A binder to this site on a NUMOD4 domain-containing protein from Bacteroidales faces a mixed chemical problem. Aromatic and aliphatic side chains lie among many arginines and lysines, so it must cover nonpolar surface while leaving charged groups either paired or hydrated.

Target sequence: MDEIWKDIEGYEGLYQVSNLGRVKFLERKVASGYSAFRVIKEHIVTPRLKRGYHRIRLCKEGSKRFFFVHRLVADAFIPNMENKPTINHKDGIRNNNVVSNLEWATFHEQIVHSYDVLHRKKSMAHLGKFGKYHNRSKAVYQIINDEVIAEFGSIREATRATNINCSSIGRCCRGIQSEAGGYQWKYKEEE

Starting sequence of the 63-residue helical minibinder: GDEAREFFRELVARMRYVHENMVEYVAEKYENARDDGERRQAERDARELREIGREIARLARLL

This is the structural model for those sequences.
């Protein structure tokens, strides 16, 4: 799928969001003191996790505001004809913000979907408990209350996003340790 | 049976967890509202979430 970029409403010329769930800072001059400025080059903004969701800080005219990435993606790419109040991650992976994984949803639909996803993820977690998917670059799941809340492409990526020690995450994935940073961790099953 | 009771206990716990996350999402909508229309919509959403929260609490007391 080709990456398509759209302006973020209210941040035109400052930031754009993509259909793959990325946010970029657009190149611009910013004040650097009295009568001075510097050029900050275009770059991808690194999101932080909040309860498994990607959240980013956008800056405009000296103020800072925090946004969930899935809201930015859905607002830009998915018409909300029924004015539904929230956004559902179809696969239940909260940091998978590719537009095809998102849909506008009612609160009731969110609760029902979360239950259905729980049963699927319990199956996946059961299959993964035998440890057959050891790999240094292997994707990992972040889990709380038996729910997969995020997926990372590697333990190193998970450490960068959560600031949780990579050795601890690895021990959880290998079944040696029960939790790291208050979460359970398992390797993603690969087919 | 015990299986049905455990199922309902898990379902209520799941509902509570999802409800807490939706509360955070609606709070973000309110704080980032660009105009009065969006702010009022977030207030309506918050009211609906409070009603859902009360229903979840009522269900929890049956267990």
């Amino acid at each position: 799928m080709d990456e398509i970029w759209k302006d973020i409403e209210g941040y035109e010329g400052l930031y754009q969001v993509s259909n793959l769930g990325r946010v970029k800072f657009l190149e611009r001059k910013v004040a650097s003191g009295y009568s001075a400025f510097r050029v900050i080059k275009e770059h991808i903004v690194t999101p932080r996790l909040k309860r498994g969701y990607h959240r980013i800080r956008l800056c405009k005219e000296g103020s800072k505001r925090f946004f969930f990435v899935h809201r930015l993606v859905a607002d830009a790419f998915i018409p909300n004809m029924e004015n539904k109040p929230t956004i559902n991650h179809k696969d239940g992976i909260r940091n998978n913000n590719v537009v095809s994984n998102l849909e506008w949803a009612t609160f009731h639909e969110q609760i029902v979907h979360s239950y259905d996803v729980l049963h699927r993820k319990k199956s996946m977690a059961h299959l993964g408990k035998f440890g057959k998917y050891h790999n240094r670059s292997k994707a990992v799941y972040q889990i709380i209350n038996d729910e997969v809340i995020a997926e990372f492409g590697s333990i190193r990526e998970a450490t960068r996003a959560t600031n949780i020690n990579c050795s601890s995450i690895g021990r959880c994935c290998r079944g040696i340790q029960s939790e790291a940073g208050g979460y359970q961790w398992k390797y993603k099953e690969e087919e | 049976g015990d299986e049905a009771r455990e199922f309902f206990r898990e379902l209520v716990a799941r509902m509570r967890y999802v409800h807490e996350n939706m509360v955070e999402y609606v709070a973000e909508k309110y704080e980032n509202a660009r105009d009065d229309g969006e702010r009022r919509q977030a207030e309506r959403d918050a009211r609906e979430l409070r009603e859902i929260g009360r229903e979840i609490a009522r269900l929890a007391r049956l267990l």

All structures and outcomes here come from computed predictions of the interface, with no affinity measured. Each mutant is compared with the parent sequence, meaning the best design up to that point.

## Glu31 to Leu and Glu48 to Val

Binder Glu31 hydrogen-bonds through its backbone to target Arg65, while Glu48, on the second helix, rests against target Phe107. Changing them to Leu and Val is disfavored by the calculation. No reliable binding geometry emerges, and neither substitution can be blamed alone.

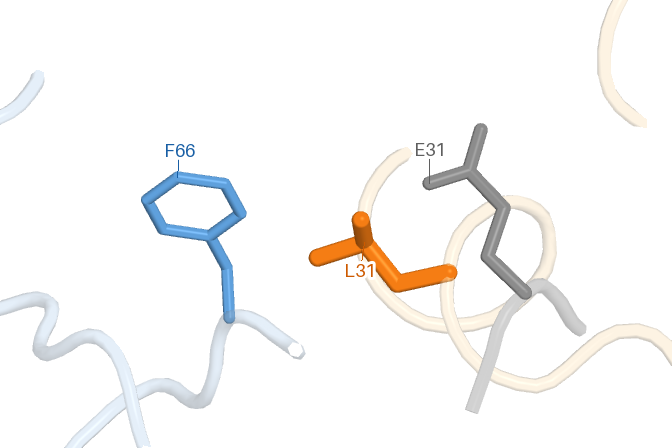
Glu31 to Leu near target Phe66, with the old side chain gray, the new one orange and the target blue. Dashes in these pictures mark polar contacts in a single prediction; a bond that most other predictions lack is treated as absent in the text.

## Tyr25 to Ser

Ser replaces a first-helix ring that touches target Arg71, Pro85, Thr86 and Ile87. Predicted binding is essentially unchanged, and the parent sequence stays. Ser25 hydrogen-bonds to target Arg71, which may offset the lost packing.

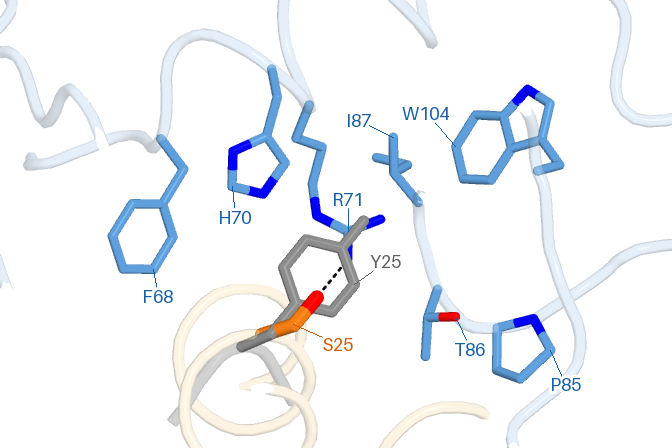
Tyr25 to Ser among target Arg71, Pro85, Thr86 and Ile87.

## Val26 to Phe

Binder Val26, here enlarged to Phe, lies against target Phe107. By the model, this mutant is less likely to bind. Its placement is uncertain, perhaps because a second ring cannot fit where valine sits.

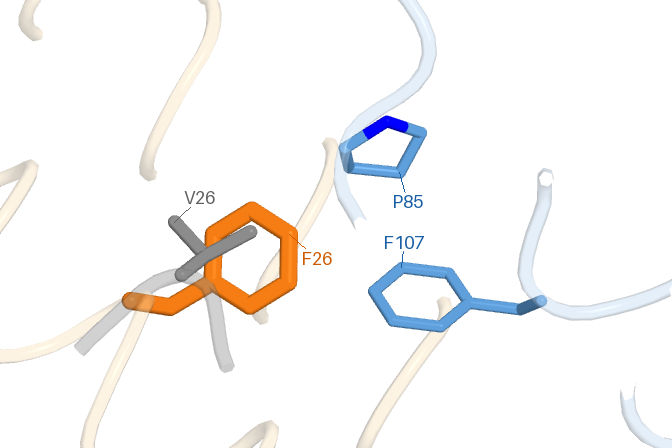
Val26 to Phe beside target Pro85 and Phe107.

## Asn32 to Leu and Glu48 to Phe

Both substitutions introduce nonpolar side chains. Binder Asn32 hydrogen-bonds to the backbone of target Phe66 and touches Phe67, while binder Glu48 meets target Phe107. The calculation disfavors the pair and finds no dependable complex. Loss of the amide hydrogen bond or crowding by the new ring could be responsible.

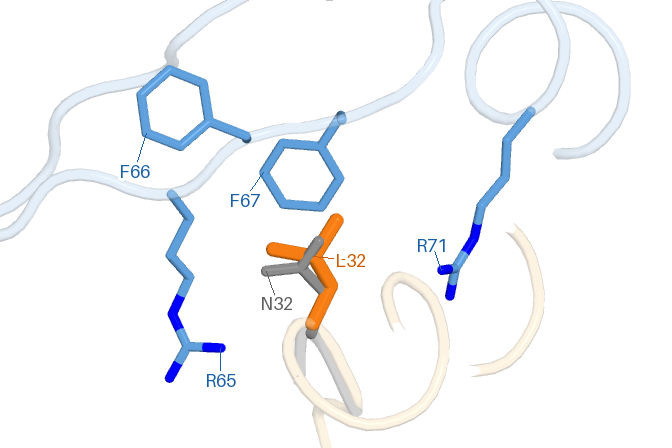
Asn32 to Leu, laid onto the parent's pose, with target Arg65, Phe66 and Phe67.

## Glu24 to Tyr and Glu48 to Asp

These binder glutamates contact target Lys50 and Phe107, respectively. With Tyr and Asp in their places, the model considers binding less likely, and its geometry is too uncertain to show why. Because each substitution of Glu48 has a companion, that residue's own contribution is unresolved.

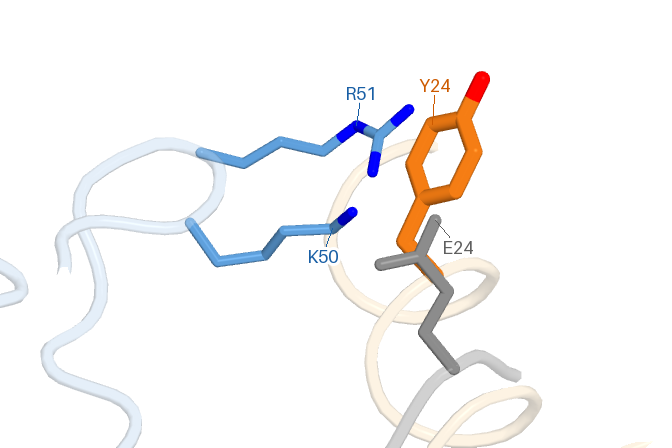
Glu24 to Tyr near target Lys50 and Arg51.

## Tyr25 to Met and Lys29 to Arg

Binder Tyr25 lies against target Arg71 and Pro85 through Ile87, and binder Lys29 hydrogen-bonds to the Pro85 backbone. The double mutant is strongly favored by the calculation and becomes the parent sequence.

Met25 reaches a different patch, formed by target Tyr53, Phe68 and His70, whose rings plausibly suit a flexible, nonpolar chain. Arg29 keeps the backbone bond and touches target Arg71 despite their shared charge. Binder Glu28 also switches its salt bridge from target Arg71 to Arg55. The gain cannot be assigned to either substitution alone.

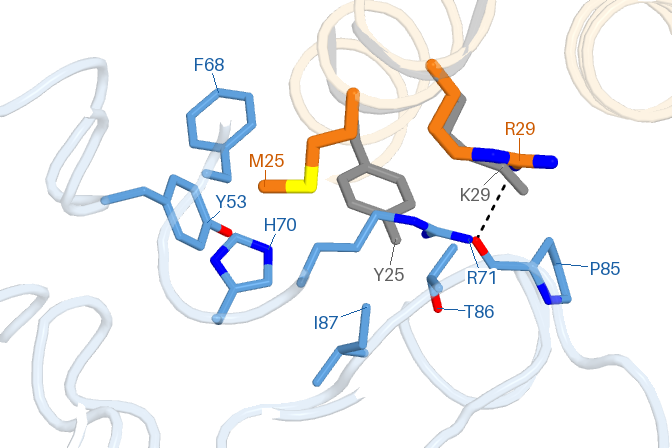
Tyr25 to Met and Lys29 to Arg, with target Tyr53, Phe68, His70, Arg71 and Pro85.

## Arg29 to Pro

Proline replaces the binder arginine that contacts target Arg71 and Pro85. Binding becomes far less likely by the model, which cannot settle on an arrangement. Lacking an amide hydrogen, proline probably distorts the first helix as well as removing those contacts.

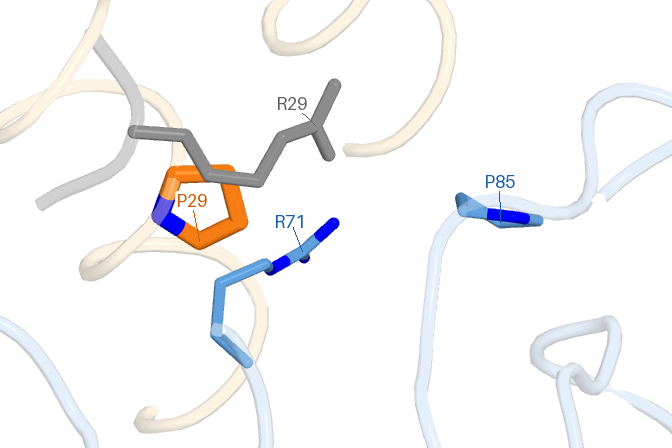
Arg29 to Pro beside target Arg71 and Pro85.

## Tyr17 to Asp

Binder Tyr17 leans on target Arg94 and hydrogen-bonds to it. The calculation favors Asp here, and the substitution is carried forward. Asp17 forms a salt bridge with the same arginine, suggesting that a complementary charge serves this spot better than an aromatic ring.

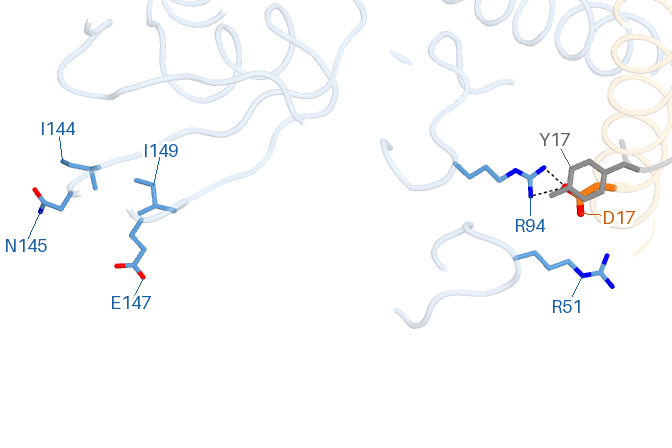
Tyr17 to Asp, with target residues including Arg51 and Arg94.

## Leu49 to Trp

On the binder's second helix, Leu49 helps enclose target Phe107. The Trp mutant is much less likely to bind, according to the model. No well-defined complex results, possibly because the indole fits poorly into a space that leucine matches.

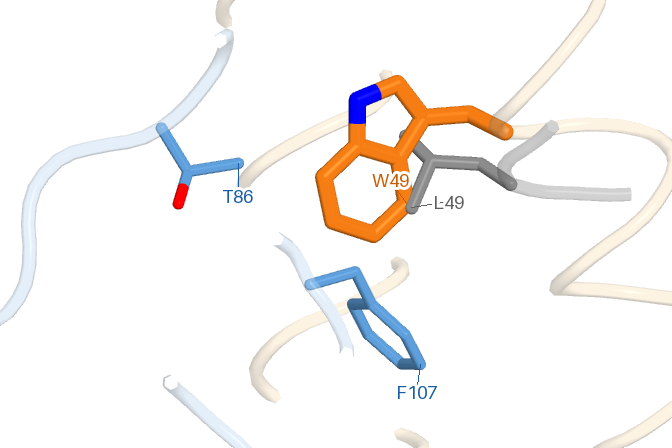
Leu49 to Trp near target Thr86 and Phe107.

## Met25 to Arg

Binder Met25 nestles among target Tyr53, Phe68 and His70. Arg at this position is heavily disfavored by the calculation. It still touches Tyr53 and Phe68 and hydrogen-bonds to target Tyr53 and Thr86, but loses His70. Those bonds may not repay the cost of partly burying a positive charge on an already basic surface.

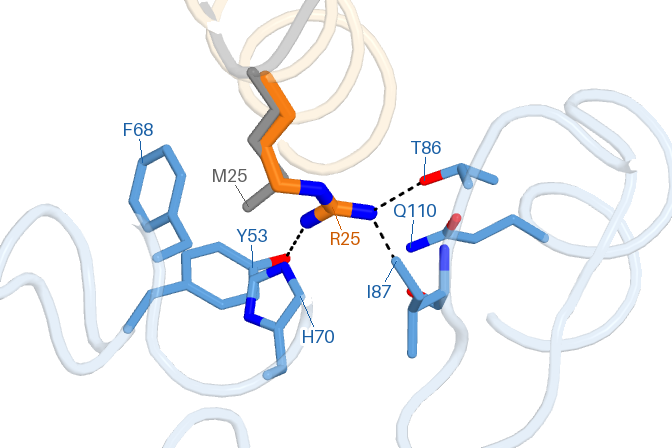
Met25 to Arg among target Tyr53, Phe68, His70 and Thr86.

## Leu49 to Arg

This substitution puts a charge where binder Leu49 meets target Phe107. The model rates binding as far less likely and offers no trustworthy placement. A long side chain that needs hydration is probably a poor replacement for compact nonpolar packing.

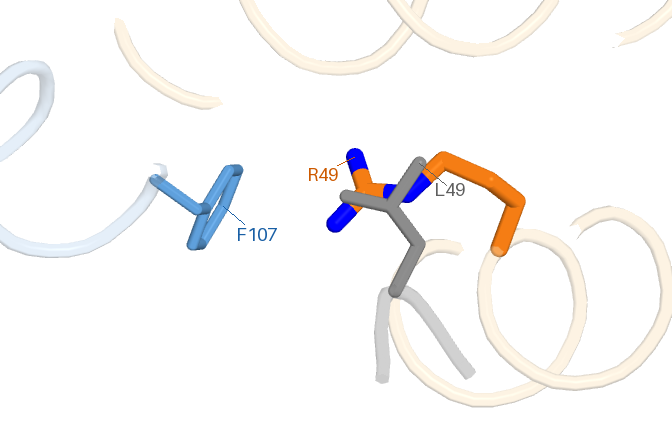
Leu49 to Arg beside target Phe107.

## Glu10 to Val and Glu20 to Arg

Binder Glu10 touches target Leu118 and forms a salt bridge with Lys121, while binder Glu20 pairs with target Arg51. Together, the substitutions make binding more likely by the model, and both enter the parent sequence.

Val10 keeps the Leu118 contact, and Arg20 lies against Arg51, bringing like charges close. Binder Val18 gains contacts with target Gln110 and Ile111. Better packing may outweigh the lost salt bridges, but the contacts do not clearly explain the result, and neither substitution is isolated.

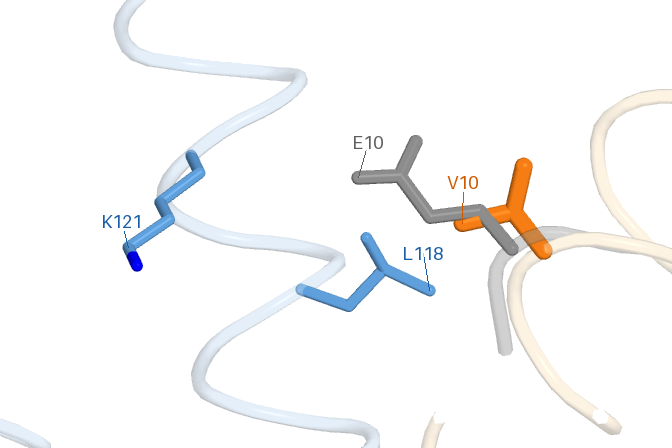
Glu10 to Val with target Leu118 and Lys121.

## Arg14 to Ala

Binder Arg14 hydrogen-bonds to the backbone of target Ser114, touches Leu118 and sits near Lys121. The calculation is roughly indifferent to its replacement by Ala, so Arg14 is retained. Ala14 makes no persistent target contact, and relief of repulsion from Lys121 may balance what is lost.

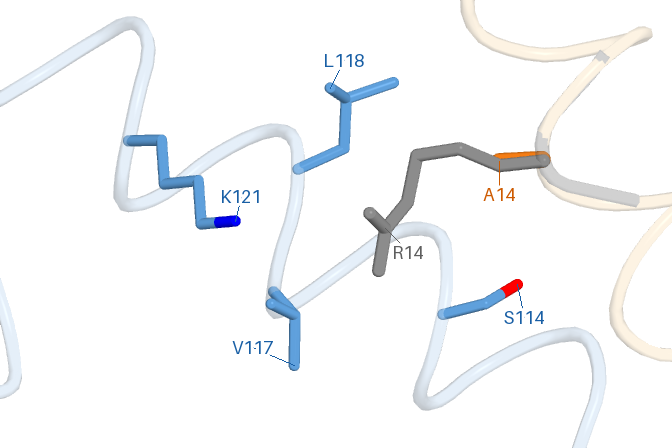
Arg14 to Ala near target Ser114, Leu118 and Lys121.

## Glu3 to Met and Leu49 to Ser

Binder Glu3 has no lasting contact with the target, whereas Leu49 presses against target Phe107. The calculation strongly disfavors this mutant. Neither new residue steadily engages the target, and the binder shifts, its Met22 leaving target Gln110 and Ile111. Loss of leucine packing is the likelier cause, given the other mutants at position 49, although Met3 cannot be excluded.

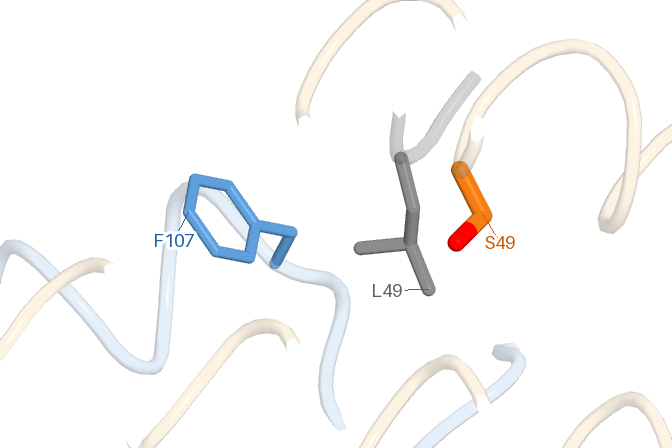
Leu49 to Ser beside target Phe107.

## Asn32 to Asp

In the parent sequence, Asn32 hydrogen-bonds to target Arg65 and the Phe66 backbone, and rests on Arg65 and Phe67. With Asp, the binder is less likely to bind, by the model. Asp32 gains a salt bridge to Arg65 but loses the Phe66 and Phe67 contacts. A likely reason is that Asp, like Leu, cannot donate a side-chain hydrogen bond.

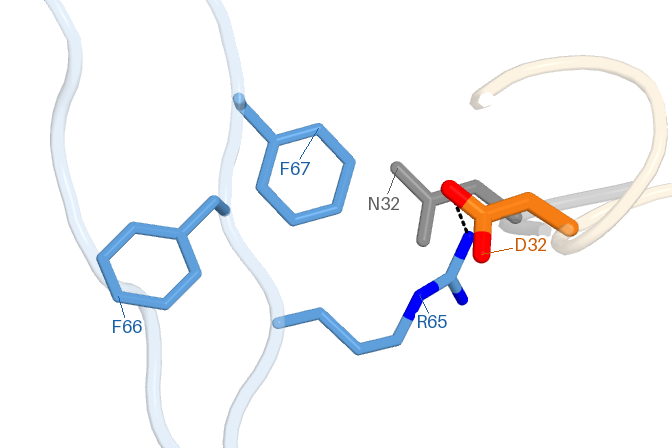
Asn32 to Asp with target Arg65, Phe66 and Phe67.

## What the predictions favor

The best design of the series carries Val10, Asp17, Arg20, Met25 and Arg29, and by the model it is far more likely to bind than the starting sequence.

Final sequence: GDEAREFFRVLVARMRDVHRNMVEMVAERYENARDDGERRQAERDARELREIGREIARLARLL

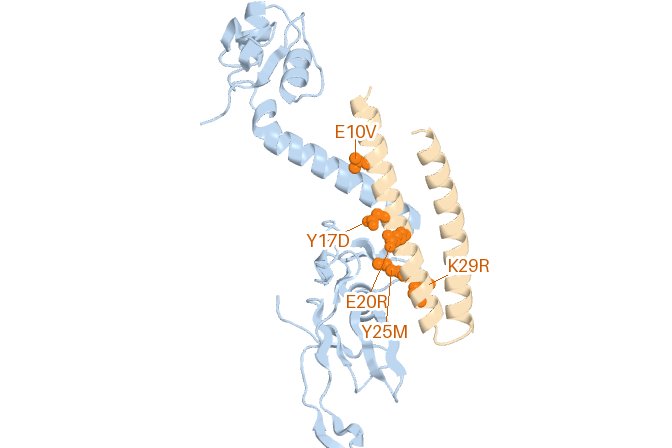
The final complex, with the target pale blue, the binder pale orange and side chains that differ from the start as orange spheres.

The predicted interface rests on nonpolar packing. Binder Met22, Val26, Leu49 and Ile52 surround target Phe107, while binder Phe7, Val10, Leu11, Met15 and Val18 cover target Ile111, Tyr115 and Leu118. The predictions favor modest aliphatic side chains around Phe107: Val over Phe at binder position 26, and Leu over Trp, Arg and probably Ser at 49. Against target Tyr53, Phe68 and His70, they favor a flexible, uncharged Met25, accompanied by Arg29.

Polar contacts appear to need individual matching. The calculation prefers a carboxylate at binder position 17, facing target Arg94, but a neutral amide at 32, facing the backbone of target Phe66. Binder Arg14 seems dispensable, and Val10 with Arg20 is preferred to the salt-bridging glutamates. The features to avoid, by these predictions, are a positive charge at position 25, proline within the first helix at 29, and any substitution that crowds or hollows out the packing around target Phe107.